# Shaping a nanobody against a copper-binding protein

The target is a copper-binding protein from unclassified Acidobacteriota.

Target sequence: MMILKATLSVSCRQQLRVNDAPATPTPATVTGTPLELPSPVIGKPYFGTGVITIINRKEGGIEIKHEEIKGLMPAMTMEFLVKTRSLLNEVQVGNRVDFTVVETGKGEFITELKKTVQ

Starting nanobody: EVQLVESGGGLVQAGGFLRLSCELRGSTFPFRPMAWFRQAPGKEREFVAGMGMYTEYAEFVKGRFTISRDNAKSTVYLQMSSLKPEDTAIYFCARTRTYFGPFTEENVAYWGRGTQVTVSS

The two are predicted to dock like this:
Amino acid sequence: MMILKATLSVSCRQQLRVNDAPATPTPATVTGTPLELPSPVIGKPYFGTGVITIINRKEGGIEIKHEEIKGLMPAMTMEFLVKTRSLLNEVQVGNRVDFTVVETGKGEFITELKKTVQ
Amino acid sequence: EVQLVESGGGLVQAGGFLRLSCELRGSTFPFRPMAWFRQAPGKEREFVAGMGMYTEYAEFVKGRFTISRDNAKSTVYLQMSSLKPEDTAIYFCARTRTYFGPFTEENVAYWGRGTQVTVSS
């Protein structure tokens, strides 16, 4: 008998559904026609660009108002975790940045982050 | 600095309702993956509900609890109904590292301090 304690025996997943707002996130309520978002491919880099709105140096987080990340998510403002905190050393709130997000199996992390001239 | 502050726990009779709140302080209006975990006395901490790009519930929840958020208040809620004595636990709000699941303790970036829920028979 194998008992998998604390394993995710989650009965079902229900993805957030975007039915009216292609560029604006709708995090508060799930309504409308079911649409399943694809899971990110582990190890695949996804490229984003946006403006930094908050930096949480203690926890290694960075909030970015970003444009669509193709293959991953629409334009929205969200917090990402950085793979290493040193990535935050050369950026500040208000900077426009190019960044790379990777799904690692243990979470999504920014692995590259660079200020742009724009 | 971002902080998670839970409230809304307490003592309630079986069959009752509670709404737990988790206020996200030190942030403007960011979308974040959030989850509720719980730990009963003498047991391991277990997943209850999570919200990222989609919503997940543990098997035992099955329609009794609802996770939601109010972005204007920077708050995530756990609406609890049909409470049973076995729901007695400390409930923890958590920011997870994943937007897409699965929501596991290993994927938690940081925790709130917890709020006690006690359900009497």

All structures and effects described here are predictions from a structural model, plausible but untested by experiment.

## The three binding loops

The first trial, S27M in the nanobody's CDR1 (numbered sequentially along the chain), is predicted to diminish binding. Serine has no steady contact with the target, yet with methionine the nanobody cannot be placed reliably. The contacts do not explain why. The starting sequence remains the working design.

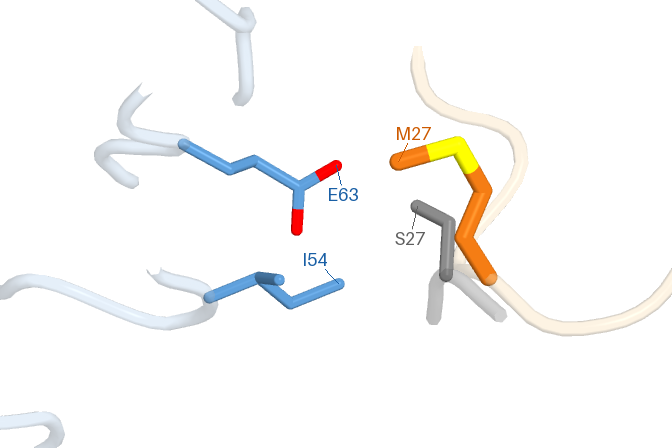
S27M near target I54 and E63, with the old side chain gray, the new one orange and target residues blue. In every panel, a dashed line is a polar contact in that particular model; some don't hold up in repeat predictions, and the text doesn't count them.

G52V, in CDR2, is disfavored by the calculation and dropped. Glycine only grazes target L16, and valine leaves the binding pose uncertain. A branched side chain may not suit the space or backbone shape here.

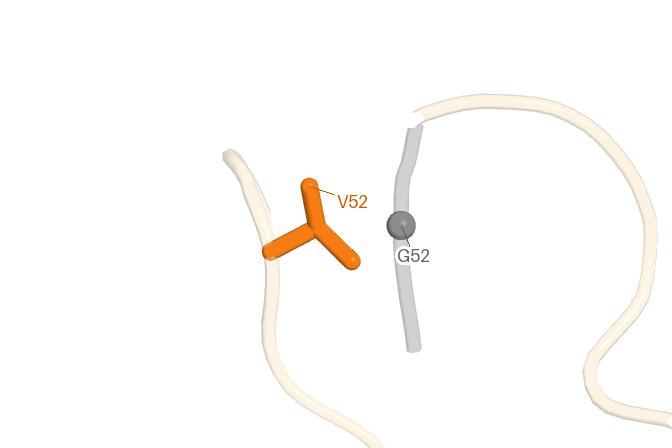
G52V, with no target residue close enough to draw.

With F100Q in CDR3, predicted affinity falls. The phenylalanine ring rests against target P40, L72, M73 and E108, while the glutamine variant has no dependable pose. A polar amide is probably a poor match for this mostly hydrophobic patch, and F100 stays.

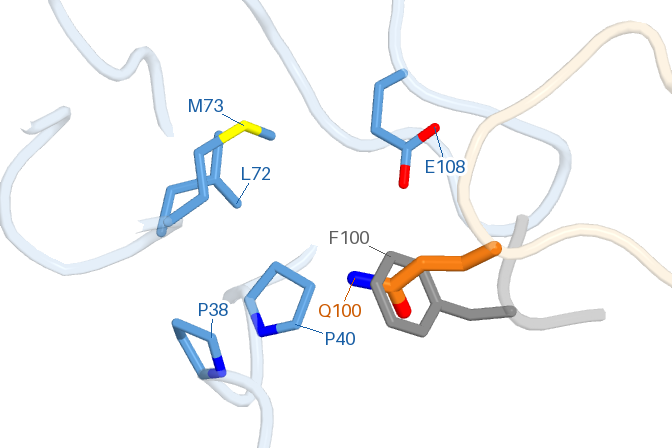
F100Q among target P38, P40, L72, M73 and E108.

R97Y, also in CDR3, is predicted to boost binding and enters the working design. Arginine lies against target L81; tyrosine keeps that contact and adds target F109. An aromatic ring plausibly suits these nonpolar neighbors better than a charged group does. The pose also shifts: binder V2 replaces binder Y110 against target E59, and binder Y54 reaches target L35.

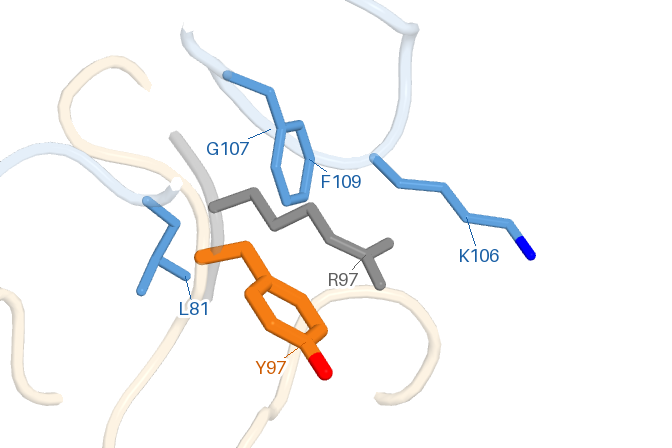
R97Y beside target L81, K106, G107 and F109.

## The target's methionines and acidic strands

Predicted affinity falls sharply with M53N in CDR2. In the working design, M53 nestles against target M73 and M76, but with asparagine no clear pose emerges. The shorter, polar side chain probably cannot replace that hydrophobic contact, so methionine stays.

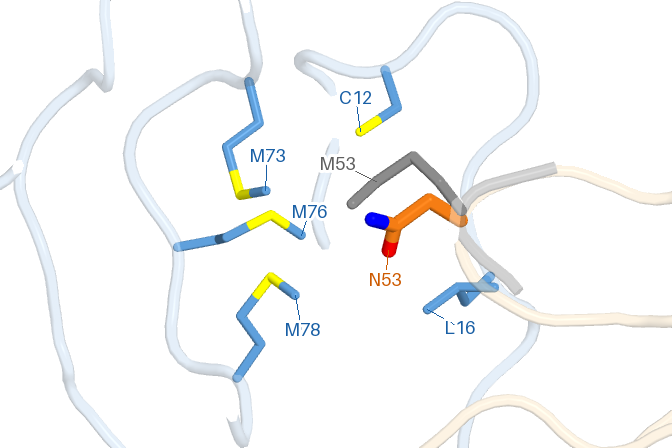
M53N laid onto the earlier pose, near target M73, M76 and M78.

The calculation strongly favors F31R in CDR1, and the edit is kept. Phenylalanine only brushes target E79, whereas arginine forms salt bridges with target E63 and E79 and hydrogen-bonds to E79 through its backbone. A positive charge appears to suit these acidic strands. As the pose adjusts, binder R32 trades its own salt bridge to E79 for hydrogen bonds, and binder Y97 meets target K106. Binder F29 and Y54 lose contact with target E63 and L35, respectively.

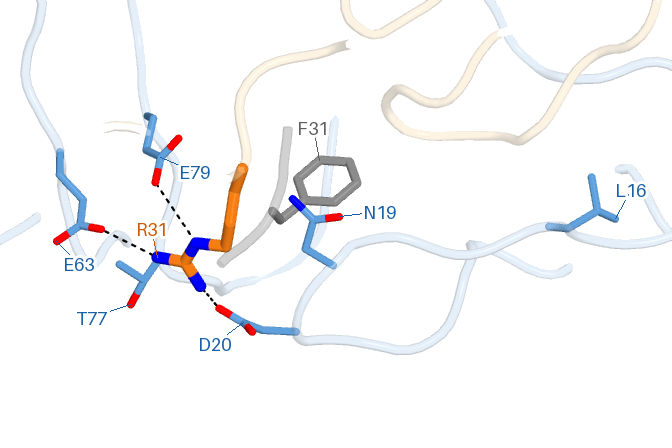
F31R with nearby target residues, including E63, T77 and E79.

## CDR3 beside target L81

A109E, in CDR3, is predicted to boost binding and joins R97Y and F31R in the working design. Alanine makes no lasting contact and glutamate merely skims target L81, so direct contact explains little. The benefit may come from the shifted pose, in which target E59 leaves binder V2, hydrogen-bonds with binder T28 and lies against binder F29.

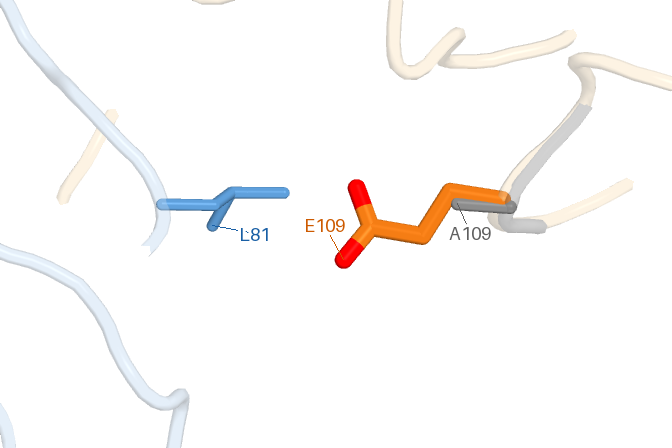
A109E near target L81, with the old binder laid onto the new pose.

Y97F leaves predicted affinity about the same. Phenylalanine preserves the contacts with target L81, K106 and F109, along with a backbone-to-backbone hydrogen bond to target E108. The hydroxyl therefore seems dispensable, though the working design keeps tyrosine.

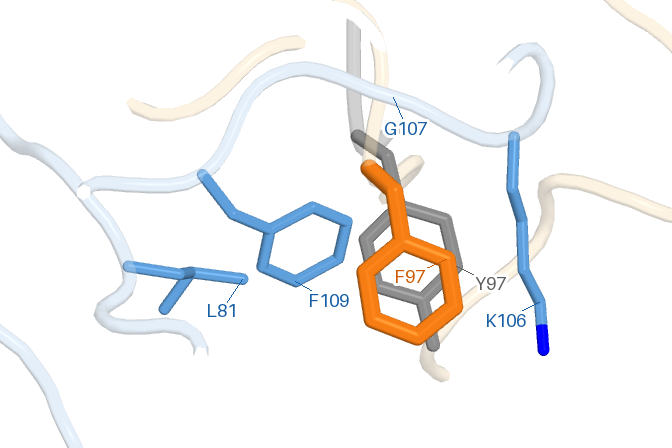
Y97F beside target L81, K106, G107 and F109.

## Hydrogen bonds from CDR1 and CDR2

The calculation is indifferent to T28Q in CDR1, so threonine stays. Both residues hydrogen-bond to target N56 and, through their backbone, to target E59. Glutamine gives up the side-chain bond to E59 but leans against target I54 and N56, perhaps an even trade.

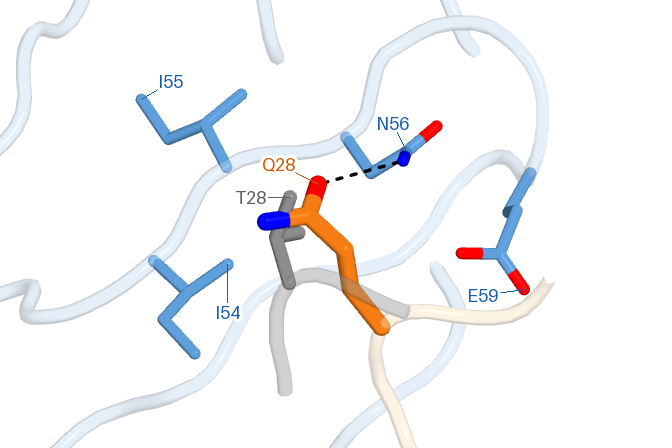
T28Q near target I54, I55, N56 and E59.

Y54N, in CDR2, makes little difference to predicted binding and is not adopted. Tyrosine's hydrogen bond to the backbone of target L37 gives way to a contact between asparagine and target E36, suggesting that the bond is not essential.

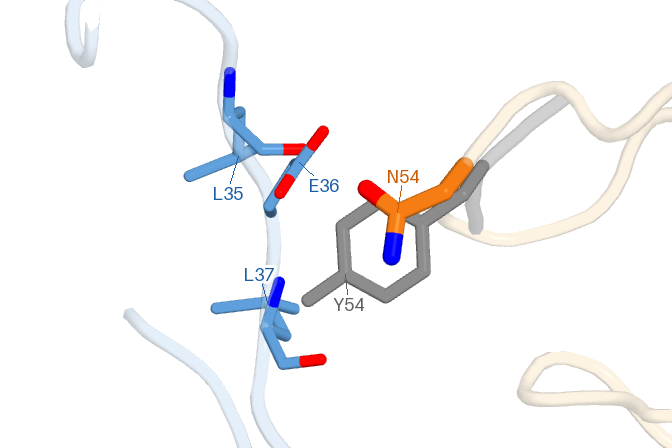
Y54N alongside target L35, E36 and L37.

## Around target E79, L81 and F109

Y97D is predicted to diminish binding greatly and is discarded. Aspartate retains the backbone bond to target E108 and still touches target F109, but loses tyrosine's contacts with target L81 and K106. It is probably too short to cover this surface, and a charge beside nonpolar groups may add to the cost.

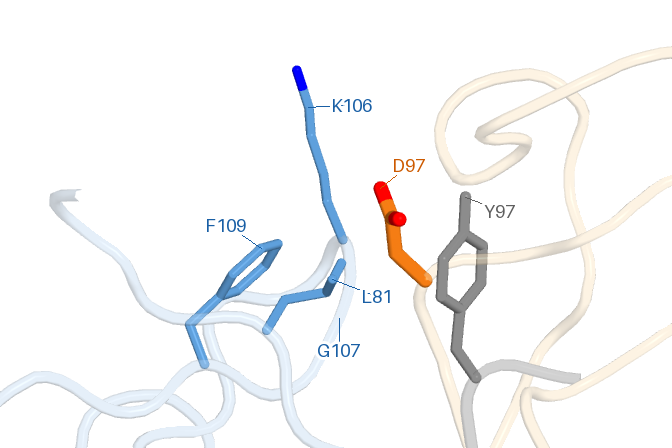
Y97D beside target L81, K106, G107 and F109.

With Y97M, predicted affinity holds steady. Like tyrosine, methionine reaches target L81, K106 and F109 and keeps the backbone bond to E108. A long hydrophobic side chain can apparently stand in for the ring, but with no clear gain, Y97 remains.

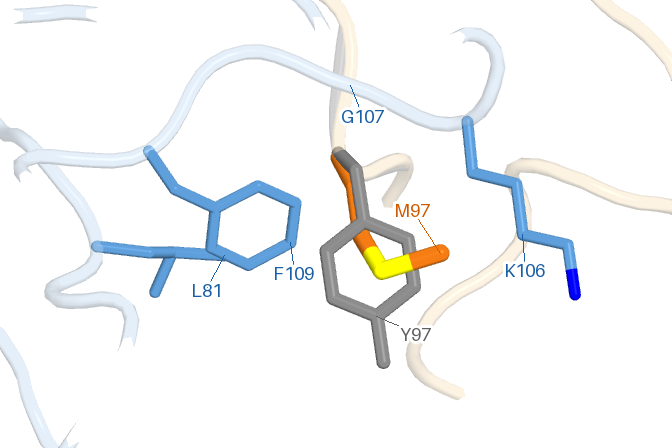
Y97M near target L81, K106 and F109, with the old binder laid onto the new pose.

R32W, in CDR1, is strongly disfavored by the calculation. Arginine lies against target E79 and L81 and hydrogen-bonds with E79, which tryptophan hardly reaches. The rigid, bulky ring seems to unsettle the wider interface too: binder T28 and F29 lose contacts with target E59, and binder Y97 loses its backbone bond to target E108. R32 is retained.

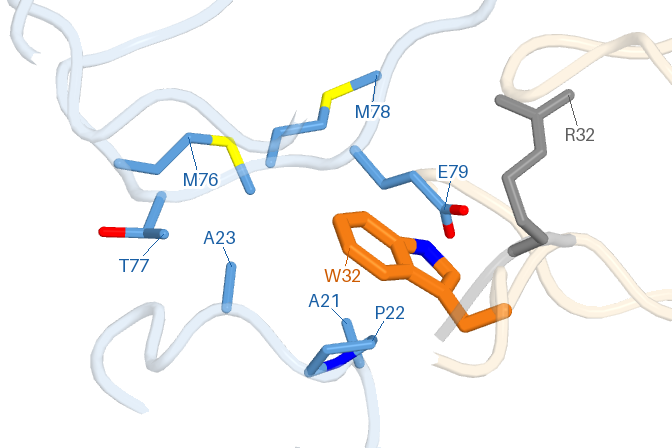
R32W near target M76, T77, M78 and E79, with the old binder laid onto the new pose.

## Side-chain packing in CDR2 and CDR3

Predicted binding is essentially unchanged by Y54F. Without the hydroxyl, the hydrogen bond to the backbone of target L37 disappears, and the ring settles against target R13 and L37 instead. Like the asparagine variant, this points to a tolerant position. Tyrosine stays.

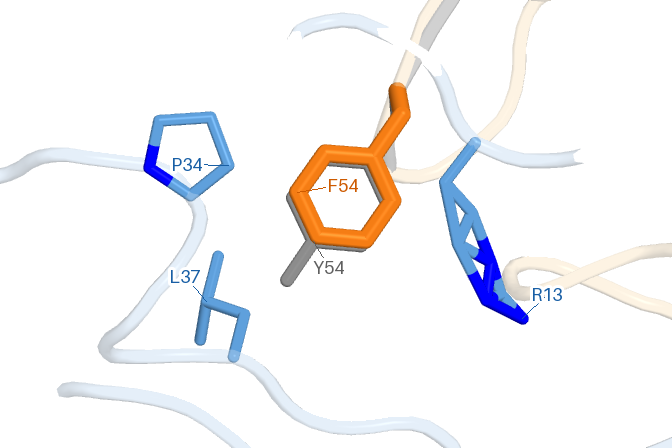
Y54F near target R13, P34 and L37, with the old binder laid onto the new pose.

Y97S lowers predicted affinity and is set aside. Serine keeps the backbone bond to target E108 and adds a hydrogen bond to the backbone of target K106, but forfeits the ring's packing against L81, K106 and F109. Binder T28 and F29 also let go of target E59. The new polar contact apparently cannot make up for these losses.

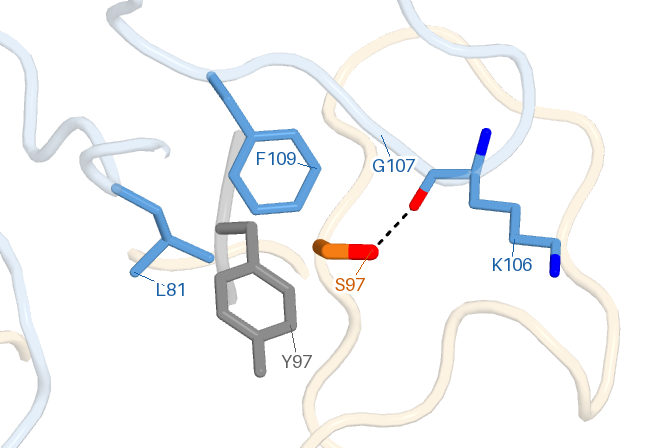
Y97S beside target L81, K106, G107 and F109.

M53L is neither favored nor disfavored by the calculation, and methionine is kept. It now touches target M73, M76 and M78, while leucine reaches M76 and M78. Set beside the asparagine result, this suggests that hydrophobic character matters more here than exact shape.

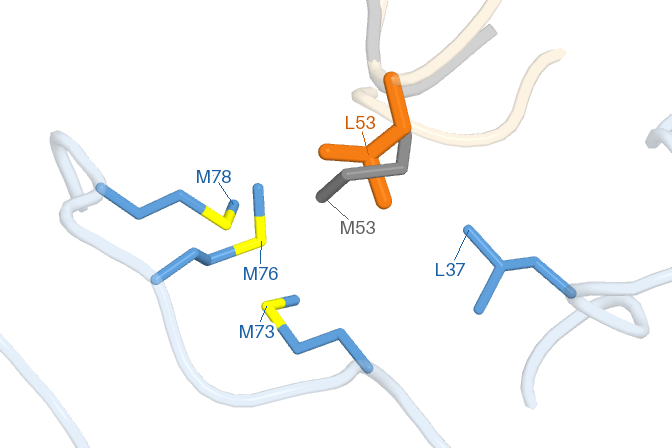
M53L near target L37, M73, M76 and M78, with the old binder laid onto the new pose.

## CDR3 along target E108

With T98Y, predicted affinity falls steeply, so threonine stays. It hydrogen-bonds to target E108, whereas tyrosine reaches across target E103, G105, K106 and G107 and forms new hydrogen bonds there. Meanwhile, binder Y97 loses its backbone bond to E108, and binder N107 parts from target K106. The larger residue probably pulls CDR3 out of alignment with the target strand, at a cost its new contacts cannot repay.

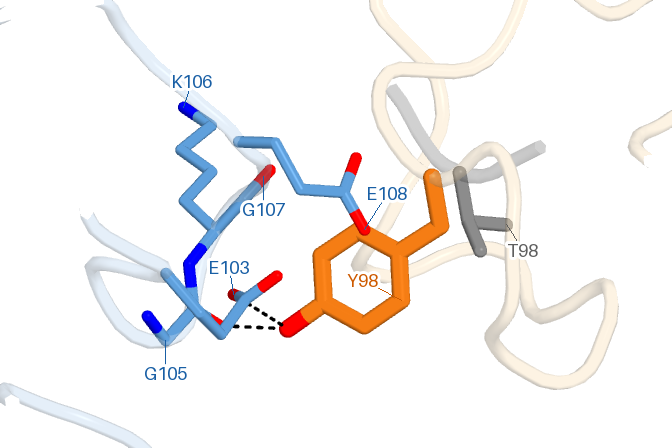
T98Y near target E103, K106 and E108, with the old binder laid onto the new pose.

## The whole interface

The best design in the series carries F31R, R97Y and A109E, and its predicted binding is far better than that of the starting nanobody.

Final sequence: EVQLVESGGGLVQAGGFLRLSCELRGSTFPRRPMAWFRQAPGKEREFVAGMGMYTEYAEFVKGRFTISRDNAKSTVYLQMSSLKPEDTAIYFCARTYTYFGPFTEENVEYWGRGTQVTVSS

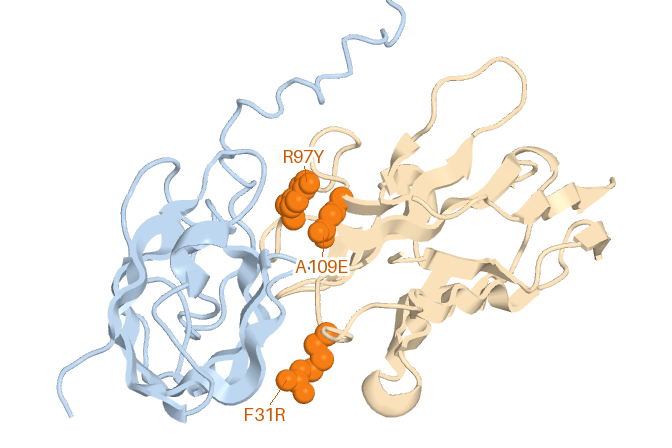
The final complex, with the target pale blue, the binder pale orange and side chains that differ from the start as orange spheres.

The predictions favor a binder that covers this target's hydrophobic patches. Binder position 97 needs a large, mostly nonpolar side chain against target L81 and F109, with tyrosine, phenylalanine and methionine faring alike. Position 53 takes methionine or leucine against the target's methionines, and binder F100 suits the patch around target P40, L72 and M73.

Near target E79, the calculation prefers arginine at binder positions 31 and 32. Both contact E79 in the final model, although R31's earlier salt bridges no longer appear. It also favors keeping binder T98 and the backbone of position 97 hydrogen-bonded to target E108. Glutamate at binder position 109 seems to help indirectly, while positions 28 and 54 tolerate the edits tried.

In the binder, the predictions argue against short polar or acidic residues at 97, polar amides at 53 and 100, bulky aromatics at 32 and 98, and methionine at 27 or valine at 52.